Student: The target is a DUF1048 domain-containing protein from an unclassified Amycolatopsis.

Target sequence: MGIQEAIEGKKQWRAQMARVKALPPDYRIVYKEIQKYVFKVGVLESLGEPPLSGIVDFFEEGAAAGKGALELIGADVAAFCDDLLEESRT

Starting nanobody, numbered sequentially along the chain: QVQLQESGGGLVQAGGSLRLSCAASGYLGSIINIGWYRQAPGKEREFVAAILKSGNAYYADSVKGRFTISRDNAKNTVYLQMNSLKPEDTAVYYCAALDLFGGGYAYWGQGTQVTVSS

A model of the two together, with the target as the first chain:
């Protein structure tokens, strides 16, 4: 990764973190749990840049529609992640 | 690679009903949801409804109670049942699939026109 690419990646990551901070508190907690889980199973680096931007778009949309985070994805965050990742890994 | 193909648009009188279909094909393993968006002339594209693999659905306030999104897992097809249509619902309707790993709505259909006459 070149220096210019590293600078751009850092800016994009910071912009995404700002979006996450603007989410309702329950969404921020669930986002961090997803991030932790995805990092633990070793797929984060394969997710493009910035990682998990699809989750942020999804959460913003769900919050705007009046859904709570666990109401949207279910109470078991790990199960939600496993369901999405299962076909990627098999 | 996901391909999305919409159908079911057309002209309908106010108060009428229309059902849109979105046939999805290709690799769906990382798709969070499939949803519908619409864009009227001179307006920004706006969210209408989306549905997860689990069957959980959510809606924009402007369509709650009138529109119902559903999916047929055997056909990999998502439907938008639009009842009590109003002229304000006139727009191009787009099916879109949201990827867990990639930026935003990475996959879009071509759009289907819905026109509601008064």
């Amino acid at each position: 990764m070149g220096i210019q690419e590293a600078i751009e990646g850092k800016k994009q990551w910071r912009a995404q973190m700002a979006r996450v901070k603007a989410l309702p508190p329950d969404y921020r907690i669930v986002y961090k749990e997803i991030q932790k889980y995805v990092f633990k199973v070793g797929v984060l680096e394969s997710l493009g840049e910035p990682p998990l931007s699809g989750i942020v778009d999804f959460f913003e949309e769900g919050a705007a529609a009046g859904k709570g985070a666990l109401e949207l994805i279910g109470a078991d965050v790990a199960a939600f992640c496993d369901d999405l990742l299962e076909e990627s890994r098999t | 690679q996901v391909q999305l193909q919409e159908s079911g648009g057309g002209l309908v009188q106010a108060g009428g009903s229309l059902r849109l279909s979105c046939a999805a094909s290709g690799y769906l393993g990382s798709i969070i949801n499939i949803g519908w968006y619409r864009q009227a002339p001179g307006k920004e594209r706006e969210f209408v409804a989306a549905i997860l693999k689990s069957g959980n659905a959510y809606y924009a306030d402007s369509v709650k109670g009138r529109f119902t999104i559903s999916r047929d897992n055997a056909k990999n097809t998502v439907y938008l049942q639009m009842n009590s249509l109003k002229p304000e619902d006139t727009a191009v309707y787009y099916c879109a699939a949201l990827d867990l790993f990639g930026g935003g709505y990475a996959y879009w259909g071509q759009g289907t026109q819905v026109t509601v006459s008064s």

Tutor: All the structures and binding outcomes here are computed estimates, and none has been measured.

Student: Is S30R/L52S likely to harm binding?

Tutor: Yes, it is predicted to be very harmful. Binder Leu52 rests against target Phe58, while binder Ser30 only grazes the surface. The variant has no reliable pose. Serine may leave the aromatic ring poorly covered, though the arginine could also contribute.

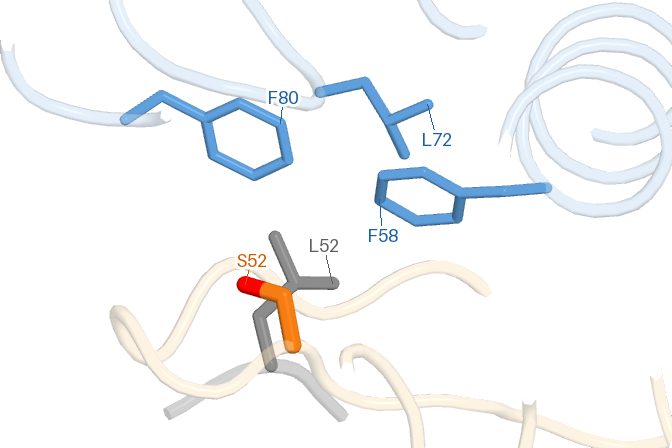
L52S near target Phe58, Leu72 and Phe80, with the old side chain gray, the new one orange and target residues blue. Dashes in these pictures mark polar contacts in a single prediction; a bond that most other predictions lack is treated as absent in the text.

Student: Does I32G/L98N show enhanced affinity over the running best?

Tutor: No, predicted affinity is greatly diminished. Binder Ile32 and Leu98 both lie against target Phe58, and Ile32 also meets target Ile55. No convincing complex emerges, plausibly because glycine and asparagine cannot replace that hydrophobic surface.

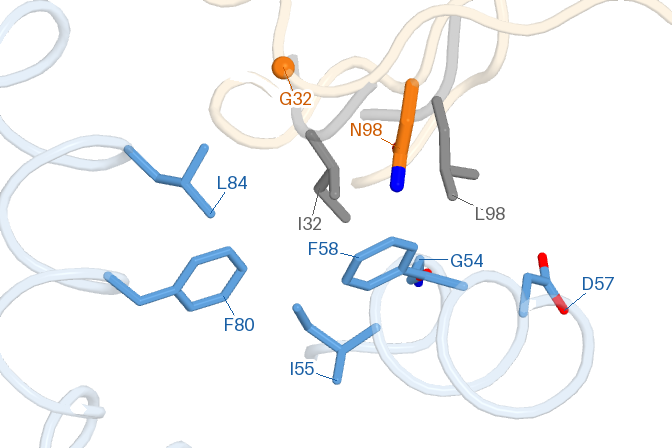
I32G/L98N laid onto the earlier pose, near target Ile55, Asp57 and Phe58.

Student: Does L28F/Y105R strengthen or weaken the complex?

Tutor: It weakens the modelled complex severely, leaving the pose uncertain. Binder Leu28 hardly reaches the target, but binder Tyr105 hydrogen-bonds to target Glu61. Arginine may miss that geometry despite its suitable charge, although the two changes cannot be separated.

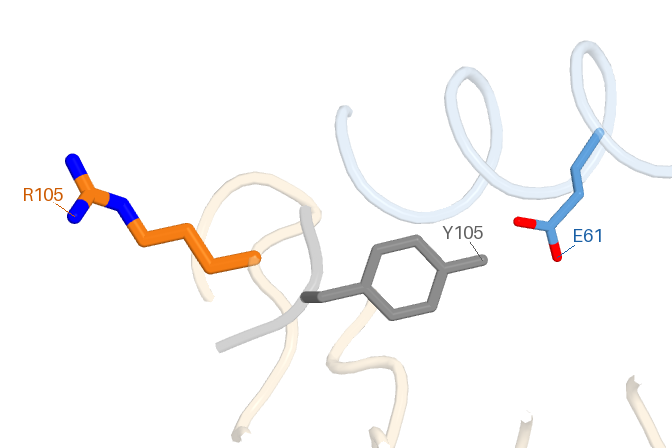
Y105R laid onto the earlier pose, beside target Glu61.

Student: Does D99Y/F101Y/G102N reduce affinity?

Tutor: Yes, predicted affinity falls sharply. Binder Phe101 sits against target Leu47, while binder Asp99 and Gly102 skim target Gly54. With no dependable new pose, I can only suggest that the bulkier CDR3 loop fits poorly.

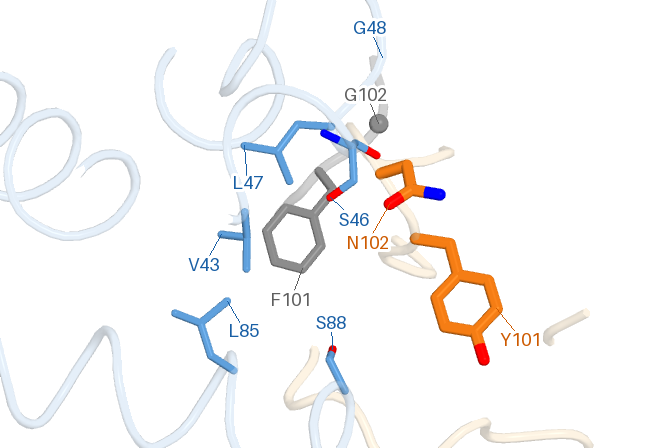
F101Y and G102N laid onto the earlier pose, near target Val43, Leu47 and Gly48.

Student: Is L98R/L100M likely to be harmful?

Tutor: No, it is likely beneficial, and becomes the running best. Binder Arg98 keeps leucine's contact with target Phe58 and adds salt bridges to target Asp57 and Glu61. Arginine seems suited here, with a hydrocarbon stem for the ring and a positive tip for the acids. Binder Met100 retains packing against target Ile55 and Leu84 and gains a backbone hydrogen bond to target Gly54, so either change may help.

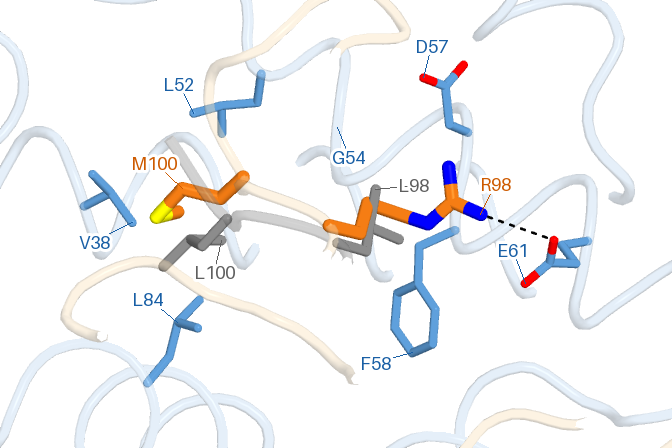
L98R/L100M among target Gly54, Asp57, Phe58, Glu61 and Leu84.

Student: Does S30Q/Y59S/G102E enhance affinity over that running best?

Tutor: No, predicted affinity is comparable, so it is not kept. Binder Gln30 gains a backbone hydrogen bond to target Leu84, Glu102 preserves glycine's bond to target Gly54, and position 59 stays peripheral. Neither bond uses a new side chain, which may explain the indifference.

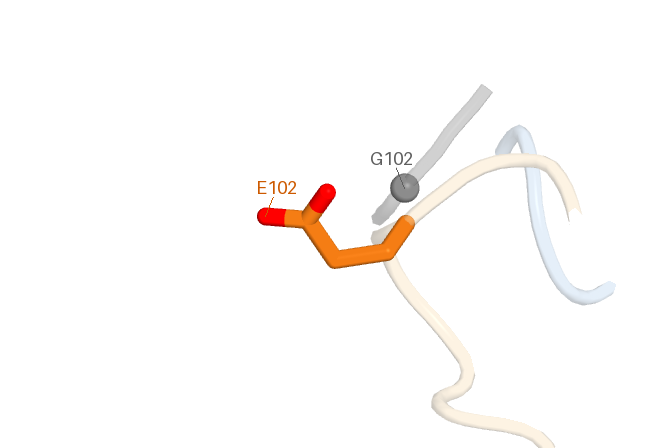
G102E, with no target residue close enough to draw.

Student: Does N33P/D99N/G102E strengthen or weaken the complex?

Tutor: Neither, by prediction, and the running best stays. The pose shifts: binder Pro33 meets target Phe58, which asparagine only brushed, and binder Ile31 reaches target Phe80 and Asp83. However, binder Ile32 leaves target Gly54, Ile55 and Phe58, and position 102 loses its backbone bond. Gains and losses may cancel.

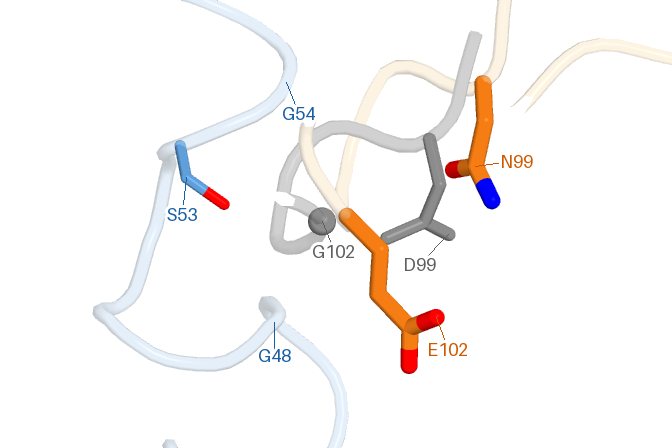
D99N and G102E near target Gly48, Ser53 and Gly54.

Student: Does I31V/N56W reduce affinity?

Tutor: Yes, computed affinity drops steeply. Binder Asn56 hydrogen-bonds to the backbone of target Leu72, whereas tryptophan leans on target Glu71 and Gly74. Binder Tyr37, Phe47 and Tyr58 each lose an interaction with target Glu61. Position 31 remains marginal, so the large ring may be what unsettles the interface.

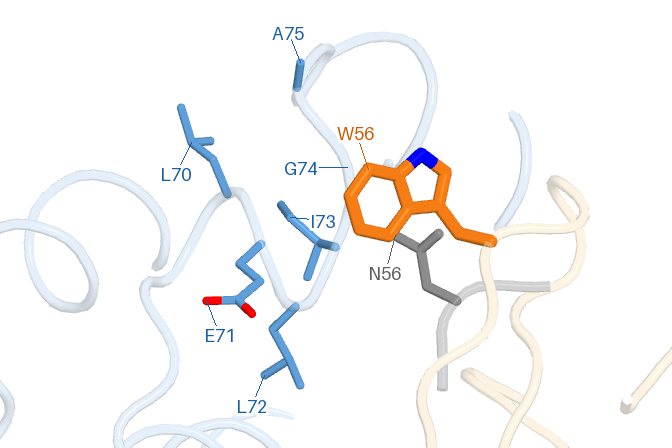
N56W beside target Glu71, Leu72 and Gly74.

Student: Is S30Q/N33P likely to harm binding?

Tutor: Yes, it is likely harmful. Binder Pro33 again engages target Phe58, and the backbone of binder Gln30 bonds to target Glu87, but binder Ile32 again loses its packing. That loss may outweigh the gains here, though a similar trade was neutral earlier.

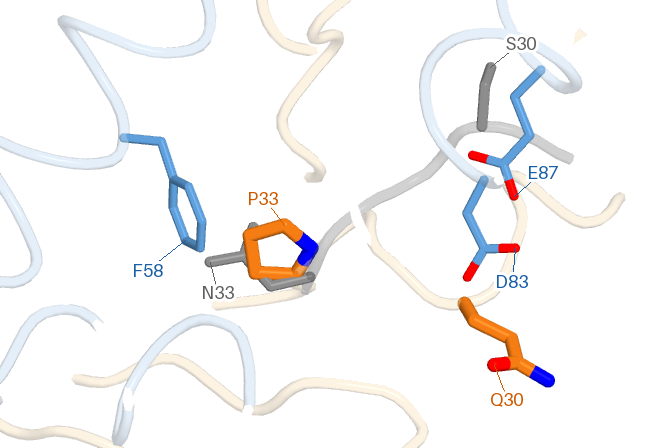
S30Q/N33P near target Phe58, Asp83 and Glu87, with the old binder laid onto the new pose.

Student: Does G29S/G103S show enhanced affinity?

Tutor: No, it is predicted to be comparable and is not kept. Where the glycines made glancing contact, binder Ser29 now meets target Glu87 and binder Ser103 meets target Ser53. These small polar contacts apparently add little.

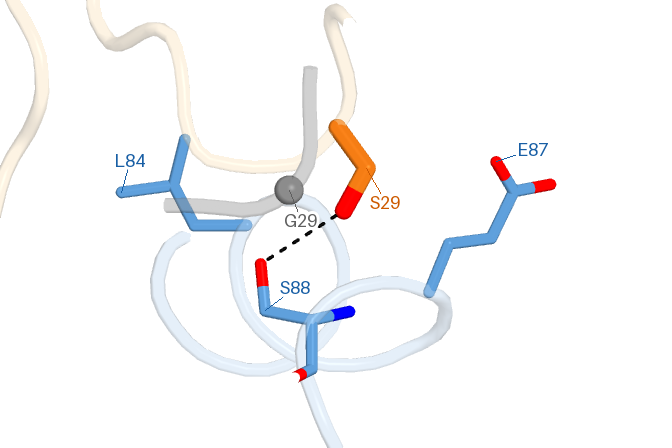
G29S near target Leu84, Glu87 and Ser88.

Student: Does N33P/Y59S/D99N strengthen or weaken the complex?

Tutor: It strengthens the modelled complex, and joins L98R/L100M in the running best. The pose shifts, placing binder Pro33 on target Phe58 and binder Ile31 on target Phe80 and Asp83, at the cost of binder Ile32's old packing. Binder Tyr27 gains a hydrogen bond to target Glu87, while positions 59 and 99 stay marginal. Each change has appeared before without a gain, and the contacts do not clearly explain why this combination helps.

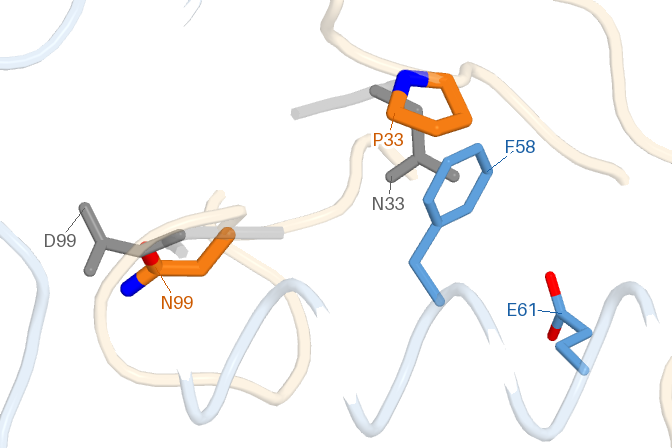
N33P and D99N with target Phe58 and Glu61.

Student: Does N56W/S59Y/R98M reduce affinity?

Tutor: Yes, expected affinity decreases greatly, with no trustworthy pose. Methionine cannot reproduce binder Arg98's salt bridge to target Glu61, and tryptophan probably disrupts binder Asn56's bonds to the backbone of target Glu71 and Leu72. Restoring tyrosine at the peripheral position 59 could matter too.

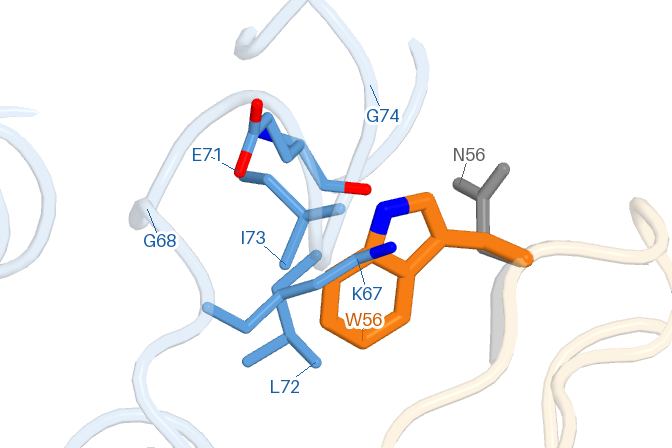
N56W laid onto the earlier pose, near target Lys67, Glu71 and Leu72.

Student: Is S59L/F101H/G103H likely to be harmful?

Tutor: Yes, binding is predicted to suffer. Binder His101 keeps phenylalanine's contacts with target Leu84 and Ser88, but loses target Leu47 and Glu87 and the backbone bonds to target Ser53 and Gly54. Binder His103 gains a hydrogen bond to target Asp57, apparently too little compensation, and position 59 still hardly participates.

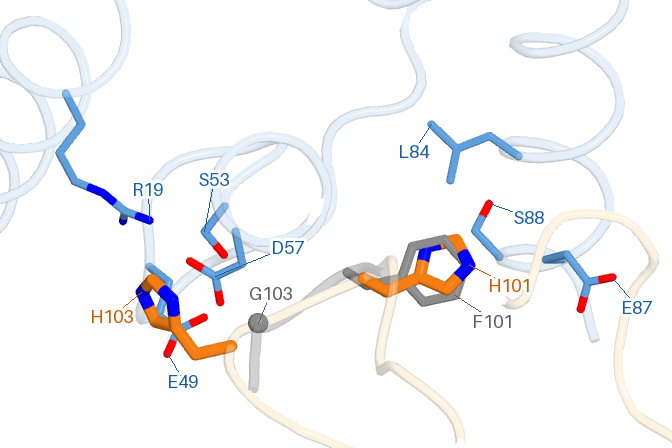
F101H and G103H near target Glu49, Ser53, Asp57, Leu84 and Ser88.

Student: Does F101I/G102E enhance affinity over the running best?

Tutor: Yes, predicted affinity is enhanced, and both changes carry forward. Binder Ile101 gives up target Leu84 but keeps target Leu47, Glu87 and Ser88, along with the backbone bonds histidine lost. Binder Glu102 loses glycine's bond to target Ser53. A compact hydrophobe may fit position 101 better, though no variant isolates it.

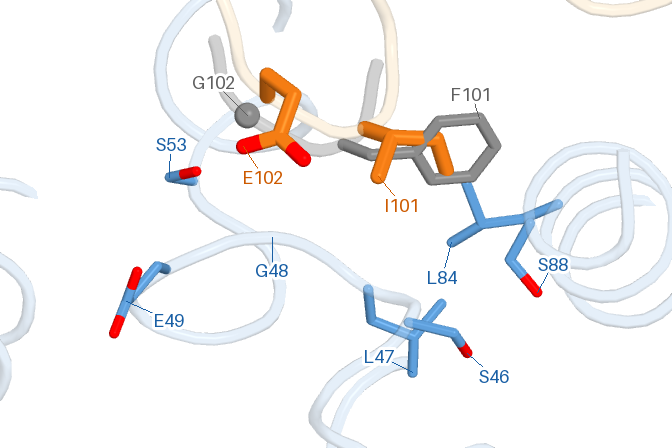
F101I/G102E near target Leu47, Glu49, Ser53 and Ser88.

Student: Does I31L/G104S strengthen or weaken the complex?

Tutor: It weakens the predicted complex considerably. Binder Leu31 meets target Phe80, Asp83 and Leu84, as isoleucine does. Binder Ser104, however, loses glycine's backbone bond to target Asp57, and binder Arg98, though gaining a salt bridge there, loses packing against target Phe58 and Glu61. The loop may need glycine's flexibility, but leucine's shape could also matter.

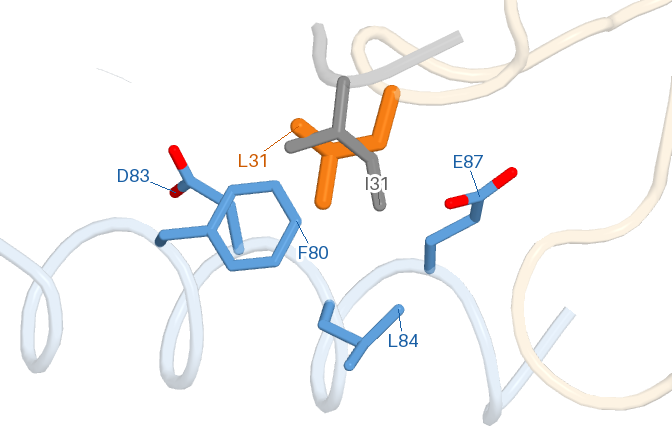
I31L beside target Phe80, Asp83 and Leu84.

Student: Does I31V/I32Y reduce affinity?

Tutor: Yes, modelled affinity falls a long way. The shorter binder Val31 loses target Phe80 and picks up target Glu87. Binder Tyr32 keeps isoleucine's contact with that glutamate, while binder Ile101 loses it. Poorer hydrophobic filling or crowding by tyrosine could be responsible.

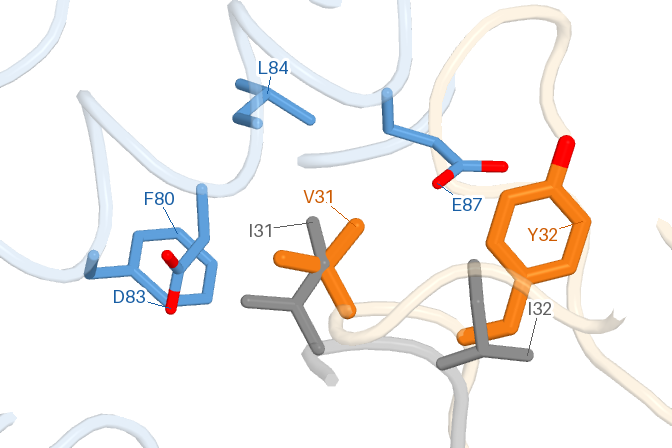
I31V/I32Y near target Phe80, Asp83, Leu84 and Glu87.

Student: Is R98L/N99G likely to harm binding?

Tutor: Yes, it is likely very harmful, and no pose is convincing. Leucine cannot supply binder Arg98's salt bridge to target Glu61. Binder Asn99 makes little contact, but glycine there might loosen the loop.

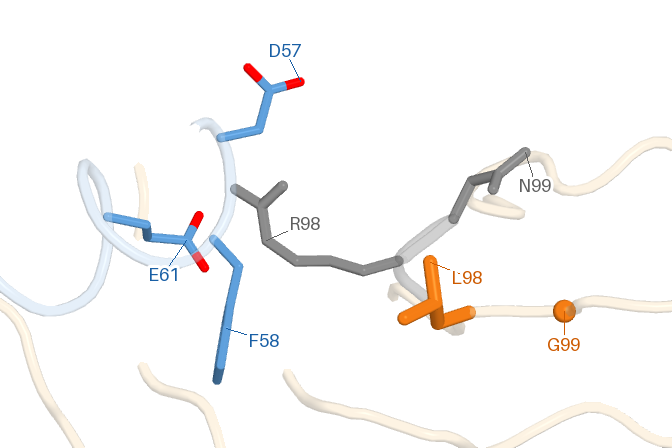
R98L/N99G laid onto the earlier pose, near target Asp57, Phe58 and Glu61.

Student: Does I31L/I32M/Y105K show enhanced affinity?

Tutor: No, computed affinity is much diminished. Binder Leu31 keeps isoleucine's partners, but position 32 loses target Glu87 and position 105 loses its hydrogen bond to target Glu61. As with arginine earlier, positive charge seems no substitute for tyrosine's placement, although other changes accompany both replacements.

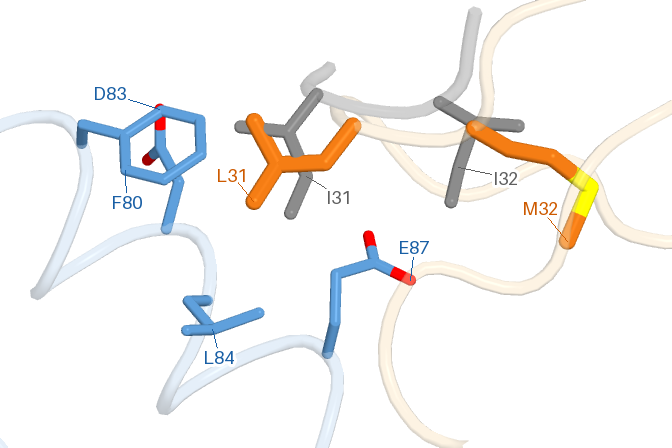
I31L and I32M near target Phe80, Asp83, Leu84 and Glu87.

Student: Which design is best overall?

Tutor: The one carrying N33P/Y59S/L98R/D99N/L100M/F101I/G102E, predicted to bind far better than the start, with a confidently modelled interface.

Its sequence is: QVQLQESGGGLVQAGGSLRLSCAASGYLGSIIPIGWYRQAPGKEREFVAAILKSGNAYSADSVKGRFTISRDNAKNTVYLQMNSLKPEDTAVYYCAARNMIEGGYAYWGQGTQVTVSS

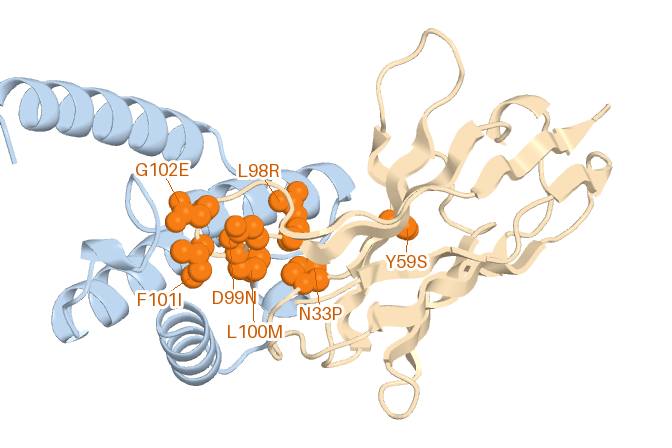
The whole final complex, with the target pale blue, the binder pale orange and side chains that differ from the start as orange spheres.

Student: What does this target want from a binder?

Tutor: The predictions favor hydrophobic cover for target Phe58 and well-placed polar partners for target Glu61. Binder Pro33, Leu52 and Met100 supply the cover, binder Tyr37 and Tyr105 supply hydrogen bonds, and binder Tyr58 and Arg98 serve both residues, the arginine through packing and a salt bridge.

Around that center, they favor binder Ile31 against target Phe80 and Leu84, Ile32 against target Glu87, and a compact hydrophobe at 101 against target Leu47. They also favor keeping the binder's small Asn56 and Gly104 for hydrogen bonds involving backbone. Binder positions 29 and 103 tolerate serine.

Since the changes came in groups, the warnings are inferences: avoid stripping hydrophobic cover from target Phe58, and in the binder avoid tryptophan at 56, histidine at 101, a side chain at 104, losing the charge at 98, or trading Tyr105 for a basic residue.